Target, basic phospholipase A2 homolog ecarpholin S from Echis carinatus: SVVELGKMIIQETGKSPFPSYTSYGCFCGGGERGPPLDATDRCCLAHSCCYDTLPDCSPKTDRYKYKRENGEIICENSTSCKKRICECDKAVAVCLRKNLNTYNKKYTYYPNFWCKGDIEKC

Starting antibody Fv, with heavy (HC) and light (LC) chains each numbered sequentially: VH: QVQLVQSGAEVKKPGSSVKVSCKASGGSFDDSIISWVRQAPGQGLEYLGWIVPIHGYAKYNEKFKGRVTITADKSTSTAYMELSSLRSEDTAVYYCARQPLEEDVSGEAGYYWGQGTMVTVSS VL: DVVMTQSPLSLPVTLGQPASISCRSSQSLYAKLAGSLLYWFQQRPGQSPRRLIYKVPDFNSGVPDRFSGSGSGTDFTLKISRVEAEDVGVYYCMQLLHFPRTFGQGTKLEIK

Predicted structure:
Amino acid sequence: SVVELGKMIIQETGKSPFPSYTSYGCFCGGGERGPPLDATDRCCLAHSCCYDTLPDCSPKTDRYKYKRENGEIICENSTSCKKRICECDKAVAVCLRKNLNTYNKKYTYYPNFWCKGDIEKC
Amino acid sequence: QVQLVQSGAEVKKPGSSVKVSCKASGGSFDDSIISWVRQAPGQGLEYLGWIVPIHGYAKYNEKFKGRVTITADKSTSTAYMELSSLRSEDTAVYYCARQPLEEDVSGEAGYYWGQGTMVTVSS
Amino acid sequence: DVVMTQSPLSLPVTLGQPASISCRSSQSLYAKLAGSLLYWFQQRPGQSPRRLIYKVPDFNSGVPDRFSGSGSGTDFTLKISRVEAEDVGVYYCMQLLHFPRTFGQGTKLEIK
């Protein structure tokens, strides 16, 4: 769920998801218009694409369990939805961490209508 | 520590305009969202809009459409709110408030309010 | 606009006793990546408001441990485990997900 995702993002990046990632670029926080603005925004596009592979799951509300071994997130769930949601969330948290060095505040609260151009396909 | 200092109280006649300033110190102005909120006497809080100084985008509550303008001057770390065509119901304390564009887990960046600016609209 | 409904609007409390304030939103406040976007503010007499609680992930800065927030989606609660004289004031919830940002009506906390 968003609870586990938020916790993962905090643990990986040291940033609170709000405001740091909830309105970032064209894809972080619900925008789906234009190409991603940078690597951080691309992480969010990839996360949306990951959730799109799970049409019969409820990623926002379905709680799952995970643990950490030597800093790595391990998705332990036995149900298909919980494990797949966990893997989507792990991927974005790791991706955001990898791209912290190019995080840019000028893309925070970016109005969606500024996002121009062709939508990058999943 | 972030501090917001607003311009002084104003008395205005109906139909005129008022421009309230909000100067930020003790933090980066560019990494802020600056909001404007008002509180009529004895009433609750009402949101006017915001500006994001780093890219200059401002957004306005539709209730005030065409009457409110929010701007920022990065060189002076000052945001402005201008309300035109004043009416008696615009009598209120006007606050600016600052939120960071990103926040780490320490939470020290916070959400801070200015001291408020009383605007009285009377004939 | 999202309507935020607080109850009670007036809350007299005996010193040292718990207090609880409810806030209900007319729309869900769940944000992608962040959970529910709701702040609680305290406005002491003659002062500007100040933030008490940043919800989800749970995050309190400079606020005594006796304050806590809970809830999700549309229903939220601010609790004070033991009310002190300095807690007198008006408490507002504010949603930050939908534009314009909107506040509850306020709850006036007073010492009996």

Nothing here is measured: every structure and outcome comes from a computational prediction.

Problem: Does LC p.Ala31Gly, in CDR-L1, make this binder stickier to the target?

Solution: Yes, it is predicted to be stickier, and it becomes the best design so far. Alanine only grazes target Val2 and Thr22, and glycine only grazes Val2 and Lys60. Nearby, LC Leu33 and LC Ala34 lose some packing, so the contacts do not explain the gain. Glycine may let the loop adopt a more comfortable backbone shape.

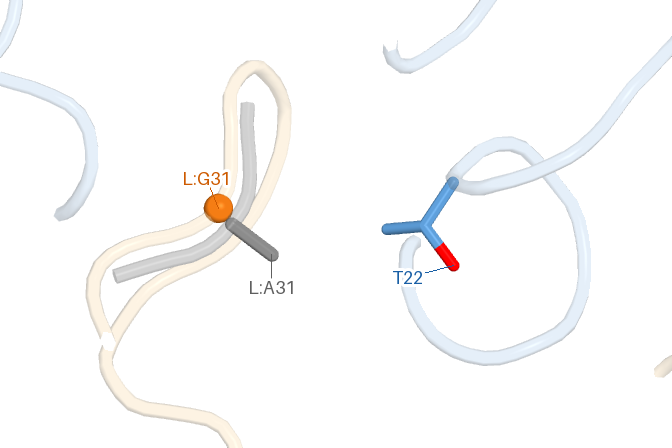
LC p.Ala31Gly beside target Thr22, with the old side chain gray, the new one orange and the target blue. The close-ups each come from a single predicted structure, whose polar contacts are dashed; the text counts only contacts that most of the models share.

Problem: If HC p.Glu102Asp goes into CDR-H3, is the complex more or less stable?

Solution: Less stable, by prediction, so glutamate stays. Glutamate forms salt bridges with target Lys15 and Lys105. Aspartate, one carbon shorter, bridges only to Lys15 and adds a hydrogen bond to Ser20. Its shorter reach may matter in this setting, but other contacts shift too, with HC Ile54 leaving target Lys105.

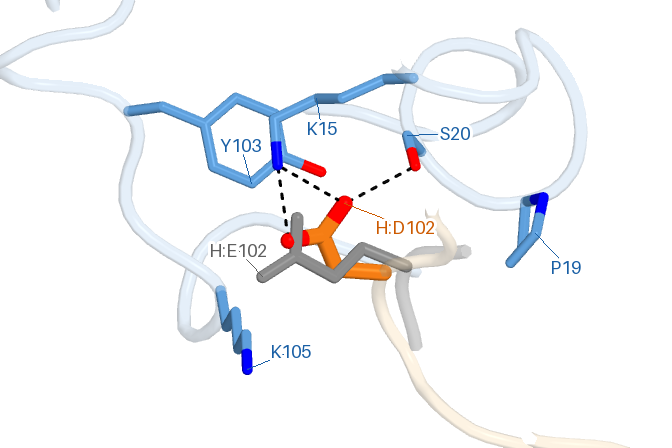
HC p.Glu102Asp with target Lys15, Ser20, Tyr103 and Lys105.

Problem: What is the impact of LC p.Leu33Phe, in CDR-L1, on binding strength?

Solution: Predicted binding strength is essentially unaffected, and leucine stays. Leucine rests against target Tyr21 and Cys28. The larger ring keeps both and reaches Leu5, Ile9, Cys44 and His47, while LC Tyr39 loses target Phe18. This largely hydrophobic pocket seems to have spare room, but filling it brings no net benefit.

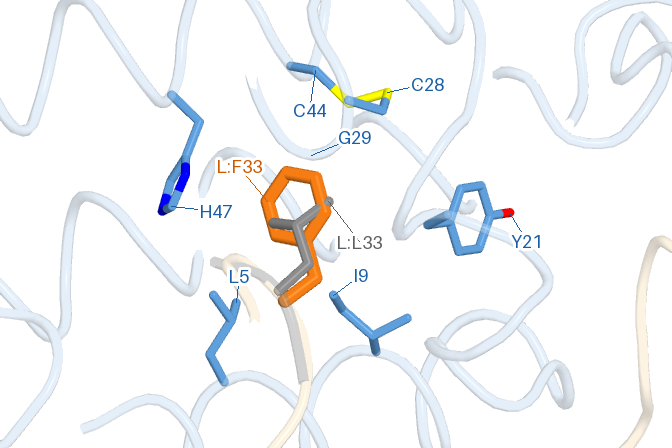
LC p.Leu33Phe among target Leu5, Ile9, Tyr21, Cys28, Cys44 and His47.

Problem: Which label fits LC p.Asp58Ile, in CDR-L2: beneficial, detrimental or neutral?

Solution: Detrimental in the model, so it is set aside. Neither side chain holds a lasting contact with the target. Across the interface, HC His55 loses its hydrogen bond to the target Tyr109 backbone and HC Ile54 leaves target Lys105. Exchanging a charge for a hydrophobic group may act indirectly, by altering how the binder sits.

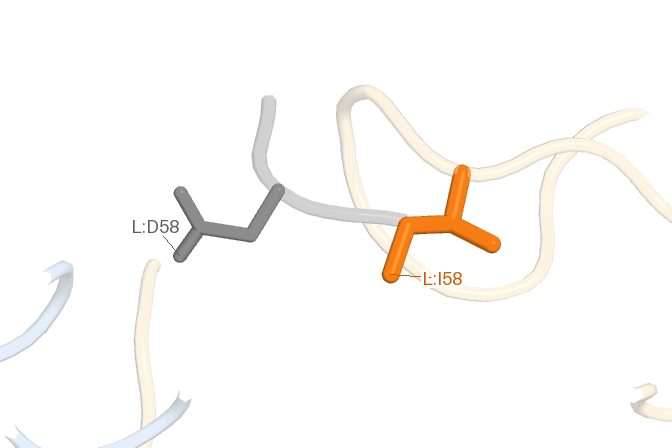
LC p.Asp58Ile, with the old binder laid onto the new pose and no target residue near enough to draw.

Problem: How does HC p.Trp50Met, in CDR-H2, compare with the best design so far?

Solution: It probably matches it, and tryptophan remains. Both residues lie against target Tyr109, suggesting that a flexible nonpolar chain can stand in for the aromatic ring. The hydrogen bond from HC Gln99 to that tyrosine disappears without an evident net cost.

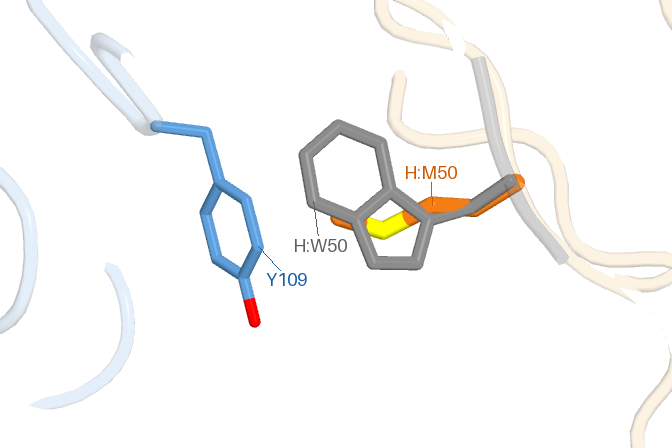
HC p.Trp50Met beside target Tyr109.

Problem: Does LC p.Leu37Phe, in CDR-L1, make the binder stickier?

Solution: No, it is predicted to be about equally sticky and is not kept. Leucine touches target Phe18, while phenylalanine covers both Phe18 and Thr22. LC Lys32 also gains a salt bridge to target Glu32. These additions bring no overall advantage, and the contacts do not show why.

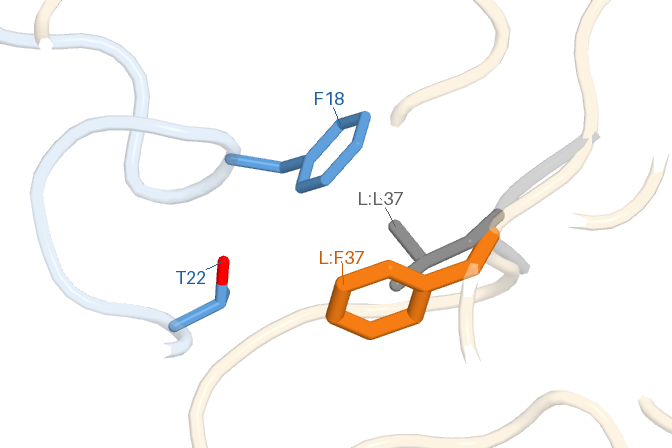
LC p.Leu37Phe with target Phe18 and Thr22.

Problem: With LC p.Leu33Gln in CDR-L1, is the complex more or less stable?

Solution: The modelled complex is about equally stable, so leucine stays. Glutamine keeps target Tyr21, exchanges Cys28 for Pro17 and Thr22, and hydrogen-bonds to the Tyr21 backbone. Finding a partner for its amide may compensate for giving up a hydrophobic side chain.

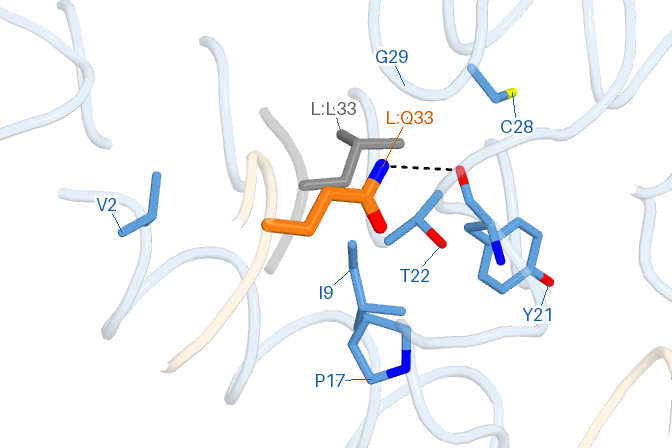
LC p.Leu33Gln with target Pro17, Tyr21, Thr22 and Cys28.

Problem: What does LC p.Ala34Leu, in CDR-L1, do to binding strength?

Solution: Predicted binding strength decreases slightly, and alanine is retained. Alanine lightly brushes target Val2, Pro17, Phe18 and Thr22, whereas leucine presses against Gly6 and Pro17. Meanwhile, LC Tyr30 loses target Val2 and LC Leu33 trades target Cys28 for Leu5. The extra bulk may nudge the loop out of place.

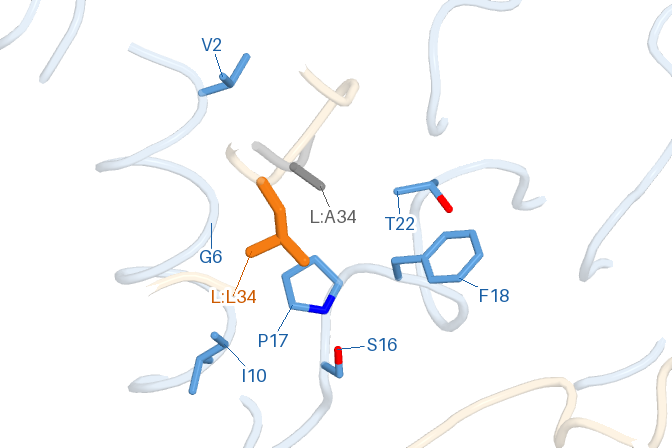
LC p.Ala34Leu among target Val2, Gly6, Pro17, Phe18 and Thr22.

Problem: Is LC p.Leu33Tyr, in CDR-L1, beneficial, detrimental or neutral?

Solution: Neutral, as computed, and it is not carried forward. Tyrosine keeps leucine's contacts with target Tyr21 and Cys28 and adds Leu5, Ile9 and Cys44. Taken with phenylalanine and glutamine, this suggests a position that tolerates a range of sizes and polarities.

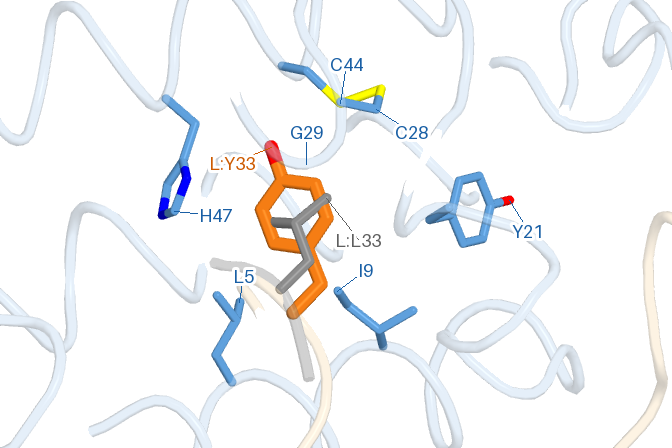
LC p.Leu33Tyr among target Leu5, Ile9, Tyr21, Cys28 and Cys44.

Problem: How does HC p.Tyr57Phe, in CDR-H2, fare against the best design so far?

Solution: It is expected to perform about as well, and tyrosine stays. Either ring sits against target Pro111, Phe113 and Trp114. The hydroxyl therefore appears dispensable, as is reasonable on a patch made of proline and aromatic side chains.

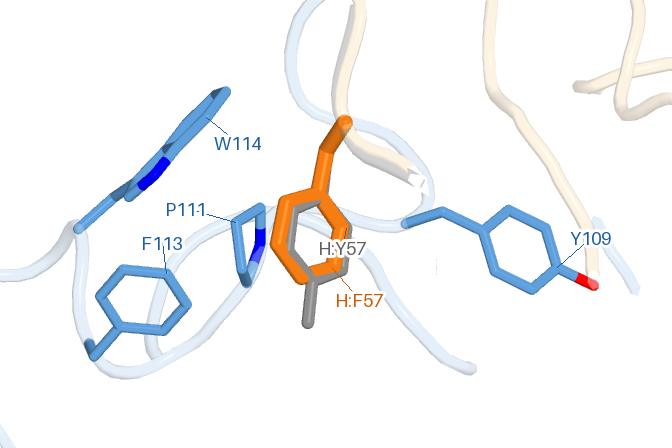
HC p.Tyr57Phe with target Pro111, Phe113 and Trp114.

Problem: Does LC p.Leu37Ile, in CDR-L1, make the binder stickier?

Solution: Yes, the prediction is stickier, and this variant becomes the best design so far. Isoleucine keeps target Phe18 and adds Thr22, while LC Lys32 gains a salt bridge to target Glu32 and LC Leu33 regains target Ile9. Phenylalanine also brings the Thr22 contact and that bridge without benefit, so the advantage may lie in how isoleucine, branched close to the backbone, seats the loop.

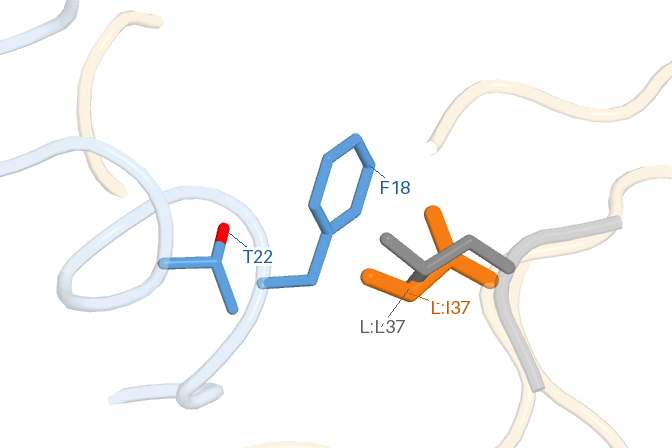
LC p.Leu37Ile with target Phe18 and Thr22.

Problem: If HC p.Asp31Trp goes into CDR-H1, is the complex more or less stable?

Solution: About equally stable in the model, so aspartate remains. Its salt bridge to target Lys105 gives way to tryptophan packing along Lys105 and Lys106, and HC Ile54 loses both lysines. A ring lying on their hydrocarbon stems may roughly repay what is lost.

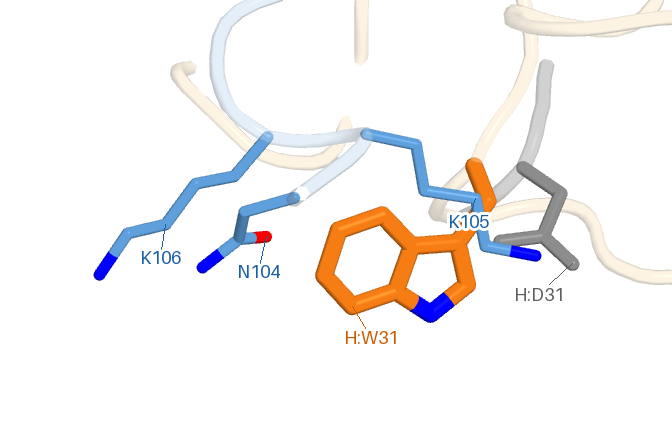
HC p.Asp31Trp with target Asn104, Lys105 and Lys106.

Problem: How does LC p.Tyr30Leu, in CDR-L1, affect binding strength?

Solution: Computed binding strength is about the same, and tyrosine is kept. Tyrosine contacts target Val2 and Thr61. Leucine holds on to Val2, and its backbone hydrogen-bonds to target Lys60. A smaller hydrophobic residue seems sufficient here. Elsewhere, HC Glu102 loses its salt bridge to target Lys105 with no overall penalty.

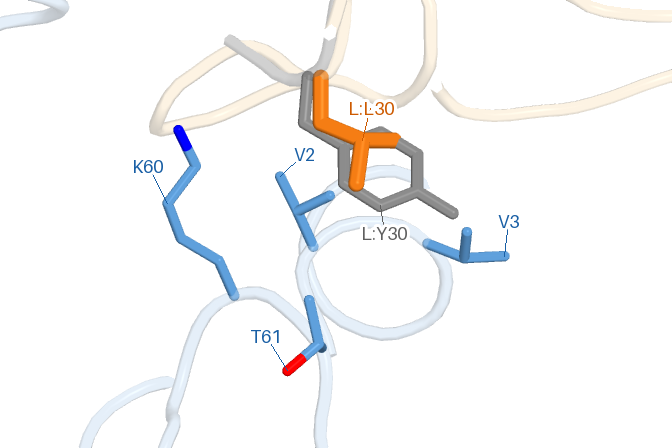
LC p.Tyr30Leu with target Val2, Val3, Lys60 and Thr61.

Problem: With LC Ile37 now in place, is HC p.Glu102Asp in CDR-H3 beneficial, detrimental or neutral?

Solution: Neutral by prediction, and glutamate stays. Aspartate again keeps the salt bridge to target Lys15, loses the one to Lys105 and hydrogen-bonds to Ser20. The same local change is unfavorable in the earlier design, so its cost may depend on the rest of the binder. The Lys105 bridge alone cannot explain both results.

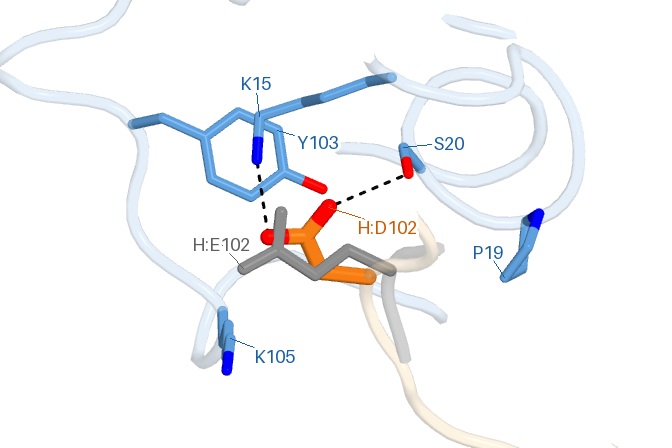
HC p.Glu102Asp among target Lys15, Pro19, Ser20, Tyr103 and Lys105.

Problem: How does HC p.Asp31Asn, in CDR-H1, compare with the best design so far?

Solution: It probably matches it and is not adopted. Asparagine still leans on target Lys105 but has no charge to form aspartate's salt bridge. HC Glu102 also loses that lysine, while HC Asp104 gains a bridge to target Lys15. As with tryptophan, a negative charge at HC position 31 appears optional.

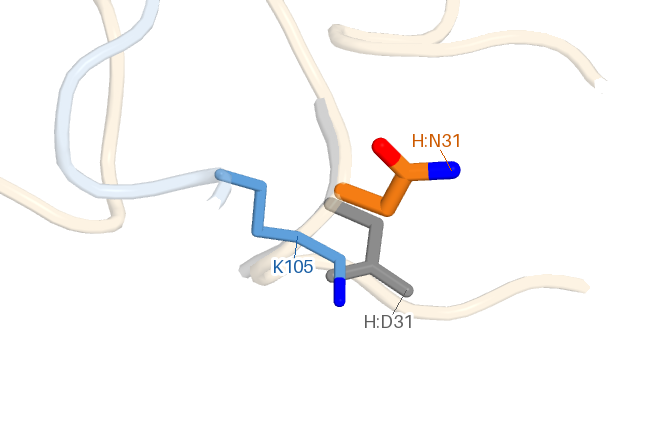
HC p.Asp31Asn beside target Lys105.

Problem: Does HC p.Gln99Ile, in CDR-H3, make the binder stickier?

Solution: No, it is predicted to be less sticky, so glutamine remains. Glutamine hydrogen-bonds to target Tyr109, whereas isoleucine has no polar side-chain group and scarcely reaches it. Other variants lose this bond without harm, so the penalty may also reflect a shorter, branched, nonpolar residue fitting this site poorly.

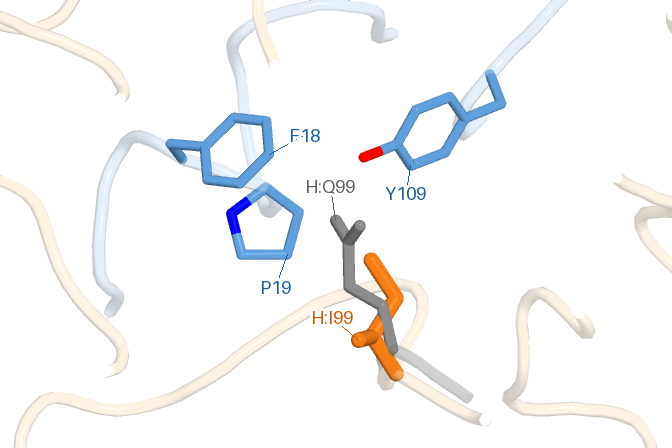
HC p.Gln99Ile with target Phe18, Pro19 and Tyr109.

Problem: With LC p.Ile37Pro in CDR-L1, is the complex more or less stable?

Solution: The modelled complex is less stable, and isoleucine stays. Proline keeps target Phe18 but loses Thr22. LC Lys32 also loses its salt bridge to target Glu32 and its hydrogen bonds to target Ser48 and the Phe27 backbone. Proline's constrained backbone may reshape the loop, disturbing contacts several residues away.

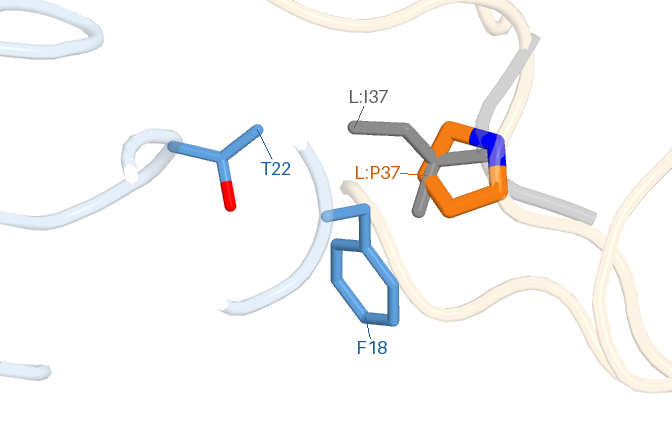
LC p.Ile37Pro with target Phe18 and Thr22.

Problem: What is the impact of LC p.Ala34Ile, in CDR-L1, on binding strength?

Solution: Predicted binding strength decreases, so alanine is retained. Alanine now rests on target Pro17, and isoleucine finds no further partner. LC Lys32 loses its links to target Phe27 and Glu32, and HC Gln99 its bond to target Tyr109. As with leucine here, a larger side chain seems to fit only by displacing other parts of the interface.

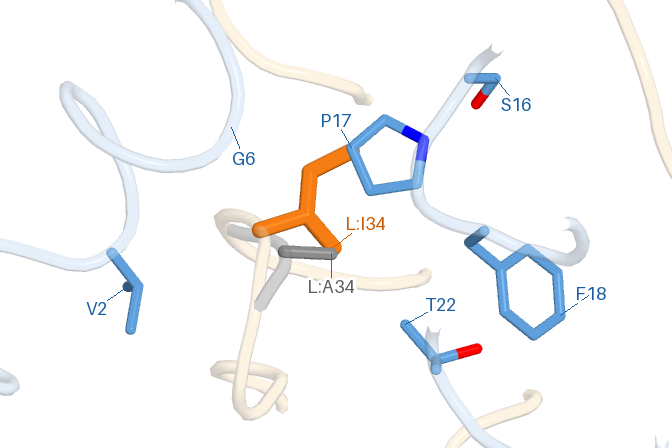
LC p.Ala34Ile among target Val2, Gly6, Pro17, Phe18 and Thr22.

Problem: Which label fits HC p.Ile33Leu, in CDR-H1: beneficial, detrimental or neutral?

Solution: Slightly beneficial in the prediction, and the substitution is kept. Both isomers lie against target Tyr109, so the contacts offer no explanation. Moving the branch farther from the backbone may give a marginally better fit to the ring.

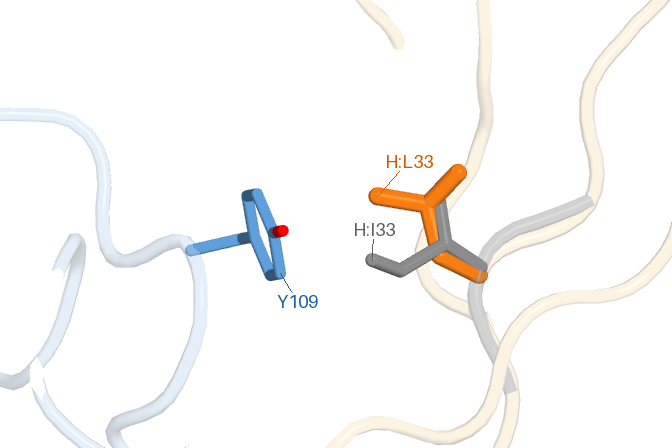
HC p.Ile33Leu beside target Tyr109.

The best design overall carries LC p.Ala31Gly + LC p.Leu37Ile + HC p.Ile33Leu. It is predicted to be far better than the start, and its interface is modelled with confidence.

Final sequence: VH: QVQLVQSGAEVKKPGSSVKVSCKASGGSFDDSLISWVRQAPGQGLEYLGWIVPIHGYAKYNEKFKGRVTITADKSTSTAYMELSSLRSEDTAVYYCARQPLEEDVSGEAGYYWGQGTMVTVSS VL: DVVMTQSPLSLPVTLGQPASISCRSSQSLYGKLAGSILYWFQQRPGQSPRRLIYKVPDFNSGVPDRFSGSGSGTDFTLKISRVEAEDVGVYYCMQLLHFPRTFGQGTKLEIK

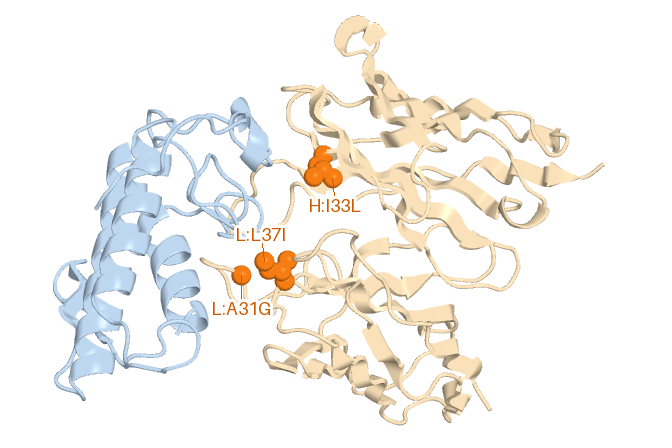
The whole final complex, with the target pale blue, the binder pale orange and the side chains that differ from the start as orange spheres.

The predictions favor a binder that surrounds two target aromatics, Phe18 and Tyr109. Phe18 is met by LC Ile37, LC Tyr39 and LC Leu96, with isoleucine preferred over leucine, phenylalanine and proline at LC position 37. Tyr109 takes nonpolar packing from HC Leu33, HC Trp50, HC Val52 and HC Leu101, plus hydrogen bonds from HC Gln99 and LC Arg101. Around these, HC Tyr57 lays a ring on target Pro111, Phe113 and Trp114, HC Glu102 pairs with target Lys15 and Lys105, and LC Lys32 pairs with target Glu32.

The model also favors small residues at two CDR-L1 sites, LC Gly31 and LC Ala34. Glutamate is the safer acid at HC position 102. LC positions 30 and 33 and HC positions 31, 50 and 57 tolerate the alternatives tried, without rewarding extra contacts. The predictions argue against bulk at LC position 34, proline at LC position 37, and isoleucine in place of HC Gln99 or LC Asp58.